Side-chain swaps in a nanobody against a NifU family protein

The target is a SUF system NifU family Fe-S cluster assembly protein from a Gammaproteobacteria bacterium.

Target sequence: MSAADTSLTDLYRQTVLSHSRHPHNRRRPQAYDHEAEGHNALCGDKIHVYLRLQDDVLADVAYEASGCAISLASASMMSDAVTGRTVAATRQSIDDFMAGLSGPETGKLEGELAALGGVRDYPSRIRCATLPWQALRAALDAVQETVTTE

Starting nanobody, numbered sequentially along the chain: QVQLQESGGGLVQAGGSLRLSCAASGRTDSILNMGWFRQAPGKEREFVATVSLIKGFTVYADFVKGRFTLSRDNAKNMVYLQMNSLKPEDTAVYYCGATSLSYRGKSLSLYFYWGQGTQVTVSS

Computed backbone of the complex, before any changes:
């Protein structure tokens, strides 16, 4: 293993640890238009995704989550990657992420998401990484409905 | 794994009623939405009605709203579809679907568990 490969592996590990320890956008927002929850029964991971859309753009992406470091890091990176994108671009990002984990090549993972590419060698970790993105897709597919507290 | 079993299908005259049941077994603690989908001969499977098991919200397809009522018994892991005022166009195989996602949606691709289906035939 070359020195360049070792340095890249360390960067990826550090990126996952940073996002799992200090998740970005982990909060319950005061306003949202779409929501979805997801559970991973095998690992006990849970996520609740909240989206606020403005002019076909994801103006806010927030979530509450509990679970393993991989699922938390994935949720954090997901929120960074899709905030500010259009719905269409976000759907493409979901497809690209899923393809990057399900195939033999991880080179399709963009930016910080490349740090999650190693999970495809460990099937149980793939489900941890994909749960936030499945919940995001469900939130995008959800019909908007007025939610009343009572 | 989750197993889904539909029942209650059959032959009925137009204007009649049927009640479909779906029983979930196995690792049901991970199921957050359940619902009904149907497939007529030569057509794609389509959304009929879904419910969130943790939030209780329901979504109905436009073509069945007012005629069909979805209900549930969480203690028994059962969902039901009461179908009234049936039309020949309602003839299809009805499938129960389930997913580990809770959302107000109708996308078949987000439902991961499926039953074998129950035939509903409405004669004119």
């Amino acid at each position: 293993m070359s020195a360049a490969d070792t340095s890249l592996t360390d960067l990826y590990r550090q990126t996952v640890l940073s996002h799992s320890r200090h998740p970005h956008n982990r909060r319950r927002p005061q306003a949202y238009d779409h929501e979805a929850e997801g559970h991973n029964a095998l690992c006990g991971d849970k996520i609740h995704v909240y989206l606020r859309l403005q002019d076909d753009v994801l103006a806010d992406v927030a979530y509450e989550a509990s679970g393993c470091a991989i699922s938390l890091a994935s949720a954090s990176m997901m929120s960074d990657a899709v905030t500010g994108r259009t719905v269409a671009a976000t759907r493409q990002s979901i497809d690209d992420f899923m393809a990057g984990l399900s195939g033999p090549e991880t080179g399709k993972l963009e930016g910080e998401l490349a740090a999650l590419g190693g999970v495809r060698d460990y099937p149980s970790r793939i489900r941890c990484a994909t749960l936030p993105w499945q919940a995001l897709r469900a939130a995008l597919d959800a019909v908007q409905e007025t939610v009343t507290t009572e | 794994q989750v197993q889904l079993q539909e029942s209650g299908g059959g032959l009925v005259q137009a204007g009649g009623s049927l009640r479909l049941s779906c029983a979930a077994s196995g690792r049901t603690d991970s199921i957050l939405n359940m619902g009904w989908f149907r497939q007529a001969p030569g057509k794609e499977r389509e959304f009929v009605a879904t419910v969130s098991l943790i939030k209780g919200f329901t979504v109905y397809a436009d073509f069945v709203k007012g005629r069909f009522t979805l209900s549930r018994d969480n203690a028994k892991n059962m969902v039901y579809l009461q179908m009234n005022s049936l039309k020949p166009e309602d003839t299809a195989v009805y499938y129960c679907g389930a997913t580990s996602l809770s959302y107000r949606g109708k996308s078949l691709s987000l439902y991961f568990y499926w039953g074998q289906g129950t035939q509903v035939t409405v004669s004119s």

All structures and binding outcomes here come from computation, and none from experiment.

The first candidate, S100R in the binder's CDR3, is far inferior to the starting design by the score. S100 forms a backbone-to-backbone hydrogen bond with target H39, whereas the arginine variant cannot be placed on the target with confidence. A long, charged side chain probably does not fit where the two backbones run so close.

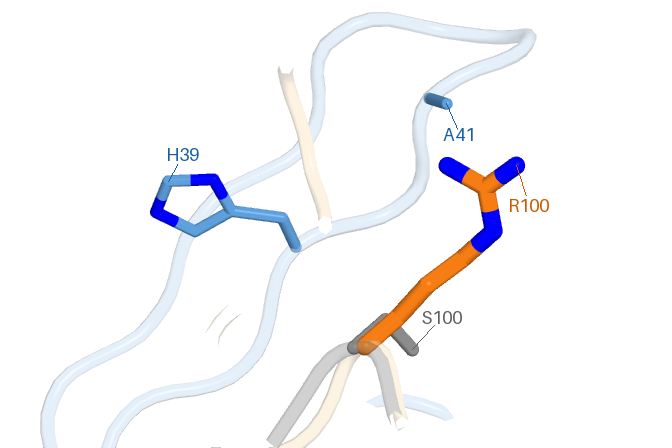
S100R, laid onto the earlier design's pose, is shown near H39 and A41, with the old side chain gray, the new one orange and target residues blue. Throughout, dashed lines are the polar contacts of just the one model drawn; a bond that most other predictions lack is treated as absent in the text.

Y103G+F112Y, both in CDR3, gives a much poorer predicted binder. Y103 lies against target A36, A138, D141 and A142, while F112 only grazes target Q134. With both swaps, no reliable pose emerges. Loss of the large ring at 103 is a plausible cause, although the two effects cannot be separated.

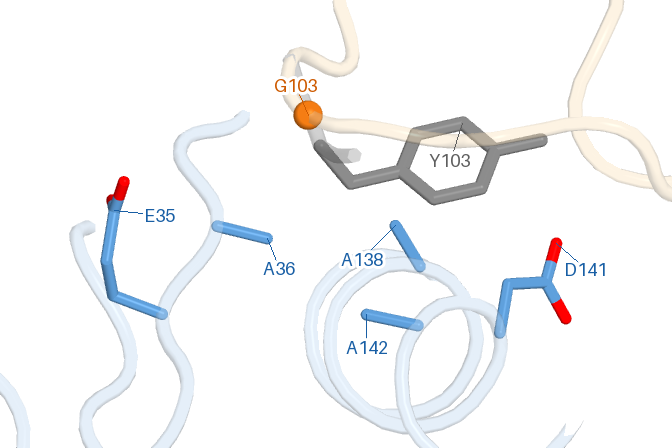
Y103G is shown with target E35, A36, A138, D141 and A142.

R27H+F112Q, in CDR1 and CDR3 respectively, is superior by the score and becomes the running best. R27 and F112 have only marginal contact with target L42 and Q134, and neither replacement touches the target consistently. Elsewhere, binder I54 gains contact with target E37, and S100 adds a hydrogen bond to the backbone of target H39. The benefit may be indirect, and neither swap can be credited alone.

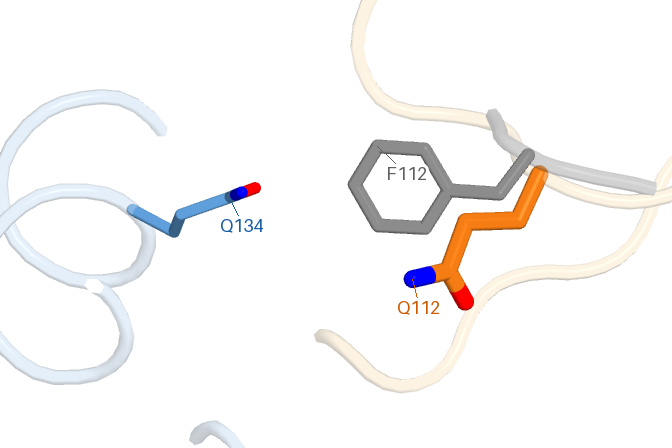
F112Q is shown with target Q134.

S102E in CDR3 yields a far poorer predicted binder than the running best. The glutamate keeps the serine's backbone hydrogen bond with target E37, but rests against that residue and brings two negative charges together. Binder L32 and I54 both lose contact with E37. Repulsion and added bulk probably combine to disturb this patch.

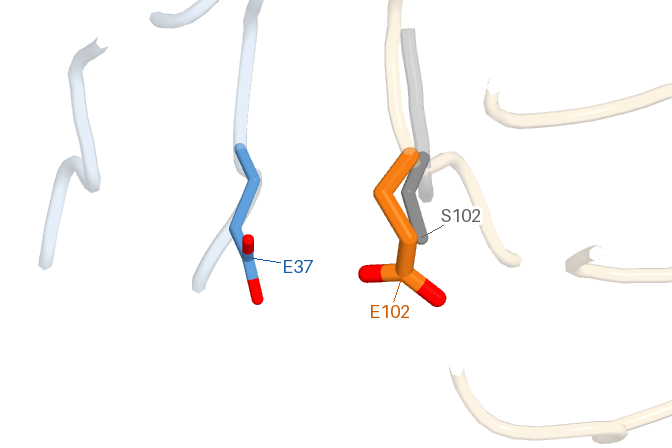
S102E is shown with target E37.

With S102G, the design is again far inferior by the score. The serine's backbone pairing with target E37 gives way to an uncertain placement of the whole binder. Glycine could in principle make the same bond, so its flexibility may leave the loop less able to hold the required shape.

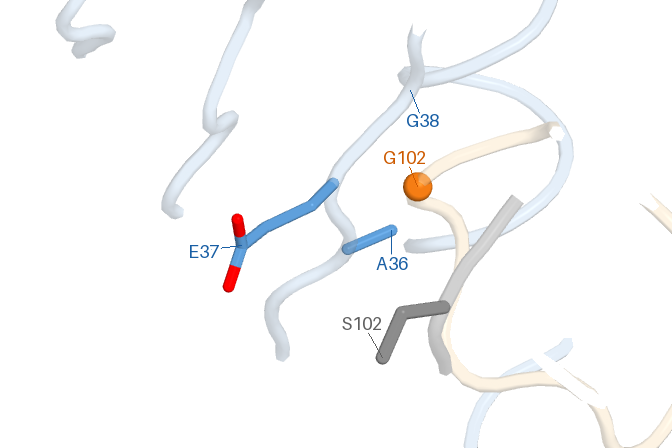
S102G, laid onto the earlier design's pose, is shown with target A36, E37 and G38.

S100N makes a better predicted binder and is carried forward. Like serine, asparagine pairs its backbone with target H39 and makes a further hydrogen bond to that residue's backbone. Binder S30 in CDR1 also comes to rest against H39. The short amide may suit the space better, although the bonds at position 100 are of the same kind and do not explain the gain by themselves.

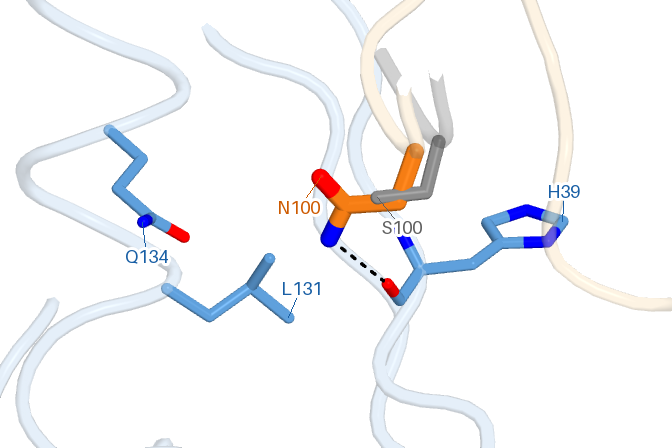
S100N is shown with target H39, L131 and Q134.

L110S in CDR3 is far inferior to the new running best by the score. The leucine covers R137, A138 and D141 on a target helix, and the serine variant has no well-defined pose. A small polar group probably cannot replace the nonpolar surface that leucine presents to the alanine and the arginine's hydrocarbon stem.

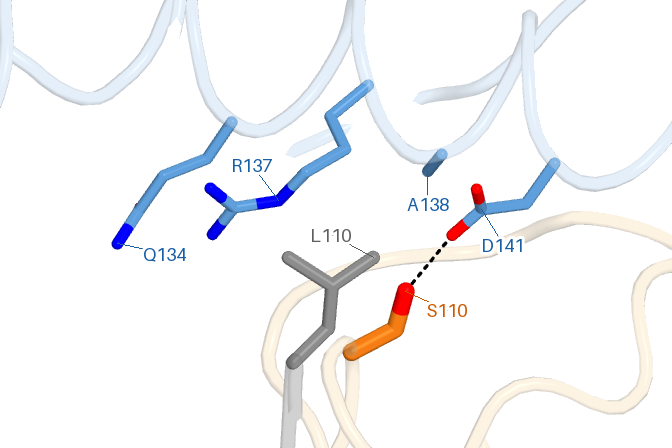
L110S is shown with target Q134, R137, A138 and D141.

S102D produces a poorer predicted binder. The backbone bond with target E37 survives, but aspartate places a negative charge beside it, and binder I54 no longer touches E37. The penalty is smaller than with glutamate, perhaps because the shorter side chain crowds the site less.

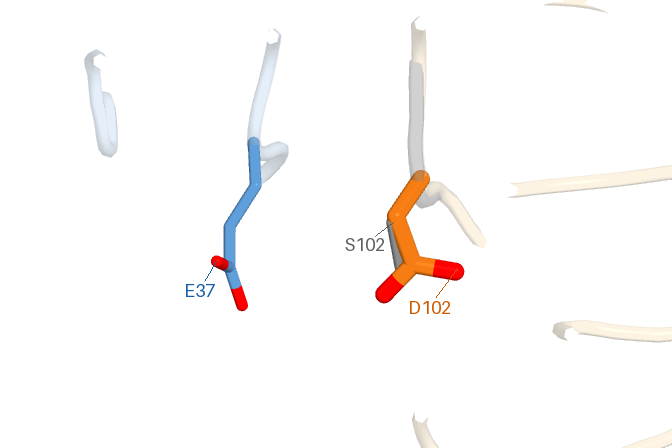
S102D is shown with target E37.

By the score, the CDR3 pair L101G+S107V is far inferior. In the running best, L101 sits against target Q134, A135 and A138, and S107 touches target D141. The variant's position on the target is unresolved. One swap strips away a hydrophobic side chain and the other removes a hydroxyl next to an acid, so either or both could be responsible.

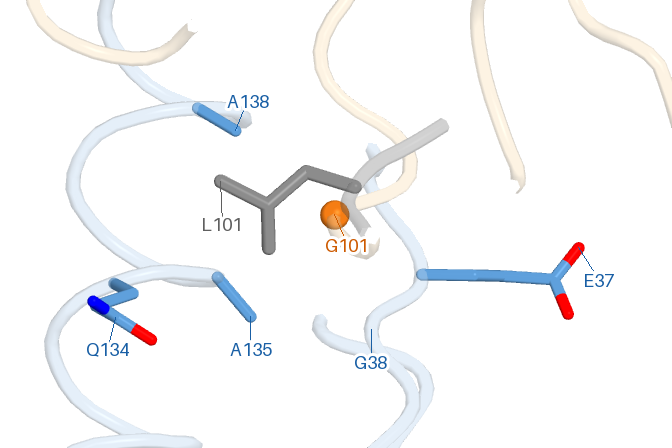
L101G, laid onto the earlier design's pose, is shown with target E37, G38, Q134, A135 and A138.

N100Q leaves the design a poorer predicted binder. Glutamine retains the backbone pairing with target H39 and leans on that residue, but loses asparagine's additional hydrogen bond to its backbone. One extra methylene probably carries the amide out of position. Together with the arginine result, this suggests that position 100 needs a short polar side chain.

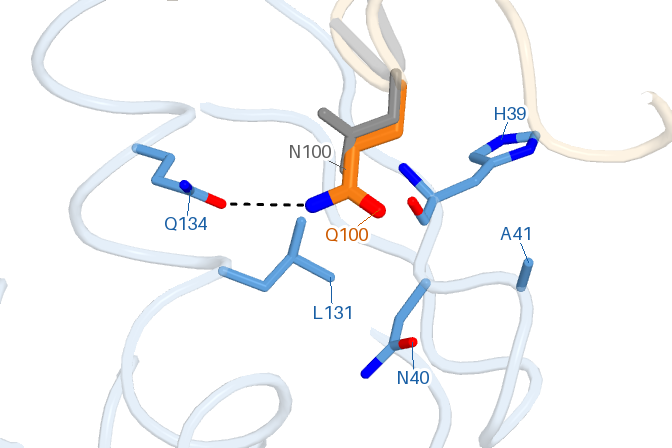
N100Q is shown with target H39, N40, A41, L131 and Q134.

Y103S is inferior by the score. The tyrosine spans target A36, A138 and A142, while serine reaches only A138, touching it and hydrogen bonding to its backbone. Binder S30 loses contact with target H39, L101 loses target A135, and R104 loses its backbone bond with target V143. The new hydrogen bond apparently does not make up for the ring's broad coverage.

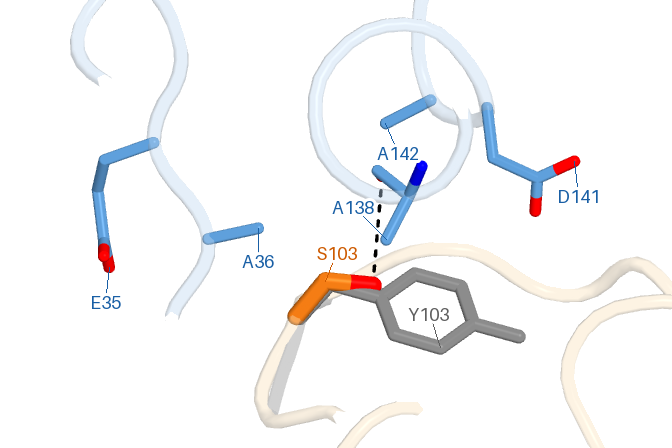
Y103S is shown with target E35, A36, A138, D141 and A142.

In CDR1, L32Q results in a much poorer predicted binder. The leucine lies across E37, G38 and H39 of a target strand, and with glutamine the complex cannot be modelled confidently. Because G38 has no side chain, it probably leaves a shallow surface that suits a compact nonpolar group better than an amide.

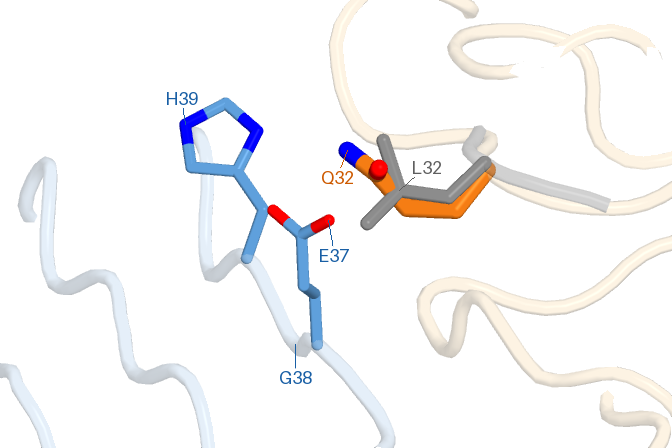
L32Q is shown with target E37, G38 and H39.

S102R+K106R, both in CDR3, is far inferior by the score. Before the swaps, S102 bonds to the backbone of target E37 and K106 has no persistent target contact. Afterwards, no dependable pose is found. Arginine's bulk at 102 is the likelier problem, but this candidate does not isolate it.

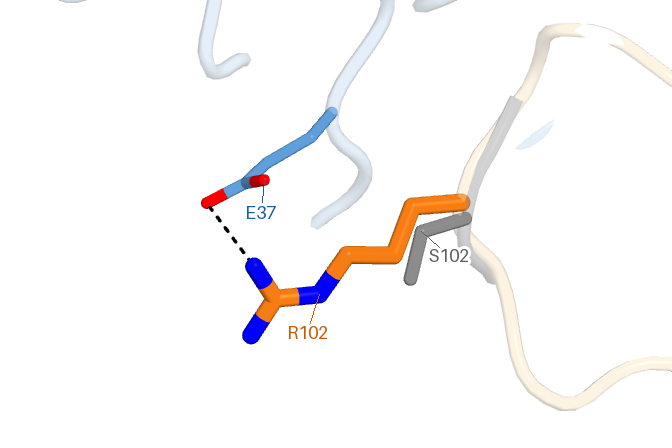
S102R is shown with target E37.

S102K on its own also gives a far poorer predicted binder. Lysine might be expected to attract target E37, yet the serine's backbone-bonded arrangement is replaced by an uncertain pose. Since acidic, basic and glycine replacements all fare worse, the position seems to need a small, neutral residue that is less flexible than glycine.

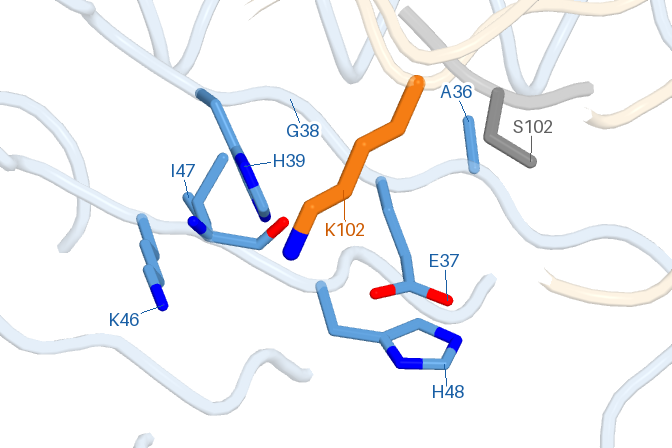
S102K, laid onto the earlier design's pose, is shown with target A36, E37, G38, H39, K46, I47 and H48.

L32F is far inferior to the running best by the score. Phenylalanine keeps leucine's contacts with target G38 and H39 but not E37. Binder S30 loses target H39 and A41, although R104 gains contact with target V143. The larger, rigid ring may displace CDR1. Taken with L32Q, this suggests that shape matters here as well as hydrophobicity.

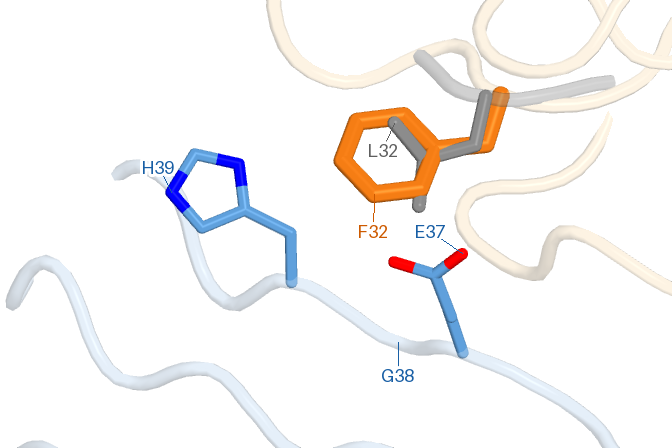
L32F is shown with target E37, G38 and H39.

Y103F gives a better predicted binder and becomes the running best. The ring, now without its hydroxyl, contacts target A138 and D141 instead of A36, A138 and A142. The backbones of binder K106 and S107 gain hydrogen bonds to D141. Meanwhile, L101 loses target A135, and R104 loses both its backbone bond with target V143 and its salt bridge with target E145. The loop appears to resettle around D141, and the new arrangement evidently outweighs those losses.

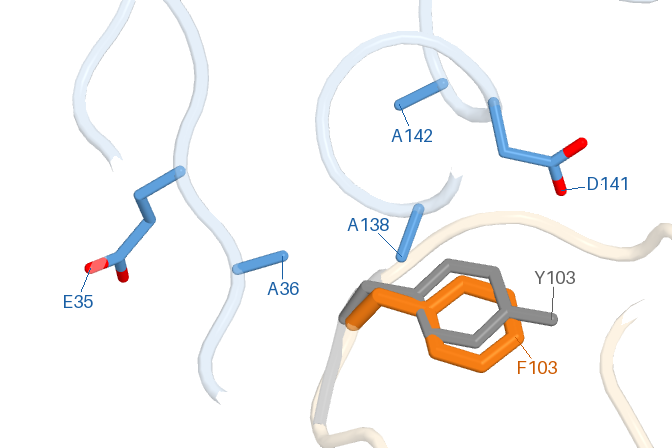
Y103F is shown with target E35, A36, A138, D141 and A142.

The best design overall carries R27H+S100N+Y103F+F112Q. It is far superior to the starting design by the score, and its interface is predicted with confidence.

Final sequence: QVQLQESGGGLVQAGGSLRLSCAASGHTDSILNMGWFRQAPGKEREFVATVSLIKGFTVYADFVKGRFTLSRDNAKNMVYLQMNSLKPEDTAVYYCGATNLSFRGKSLSLYQYWGQGTQVTVSS

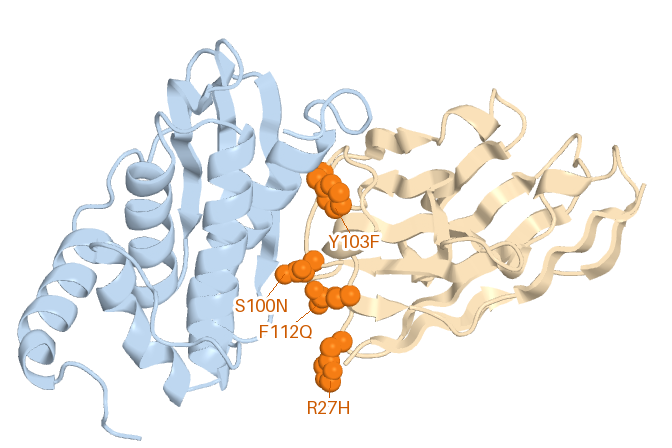
The whole final complex is shown with the target pale blue, the binder pale orange and the side chains that differ from the start as orange spheres.

The predictions favor a binder that engages both the target strand from E37 to H39 and the helix face from Q134 to D141. Along the strand, CDR3 pairs through its backbone at positions 100 and 102. Position 100 does best with the short amide of asparagine, and position 102 with serine. Binder L32 supplies a medium-sized aliphatic side chain over target G38. Binder S30 touches target H39 and A41, and in CDR2, I54 contacts target E37 while K55 forms a salt bridge with it, though these three positions are not varied.

On the helix, the predictions favor nonpolar cover around target A138, with leucine at binder 110 and an aromatic ring at 103, preferably phenylalanine. Binder L101 adds to this cover, and K106 and S107 hydrogen bond to target D141, but none of them is tested alone. The changes to avoid are long side chains at 100, charge or glycine at 102, glutamine or phenylalanine at 32, and small residues in place of the ring at 103 or the leucine at 110.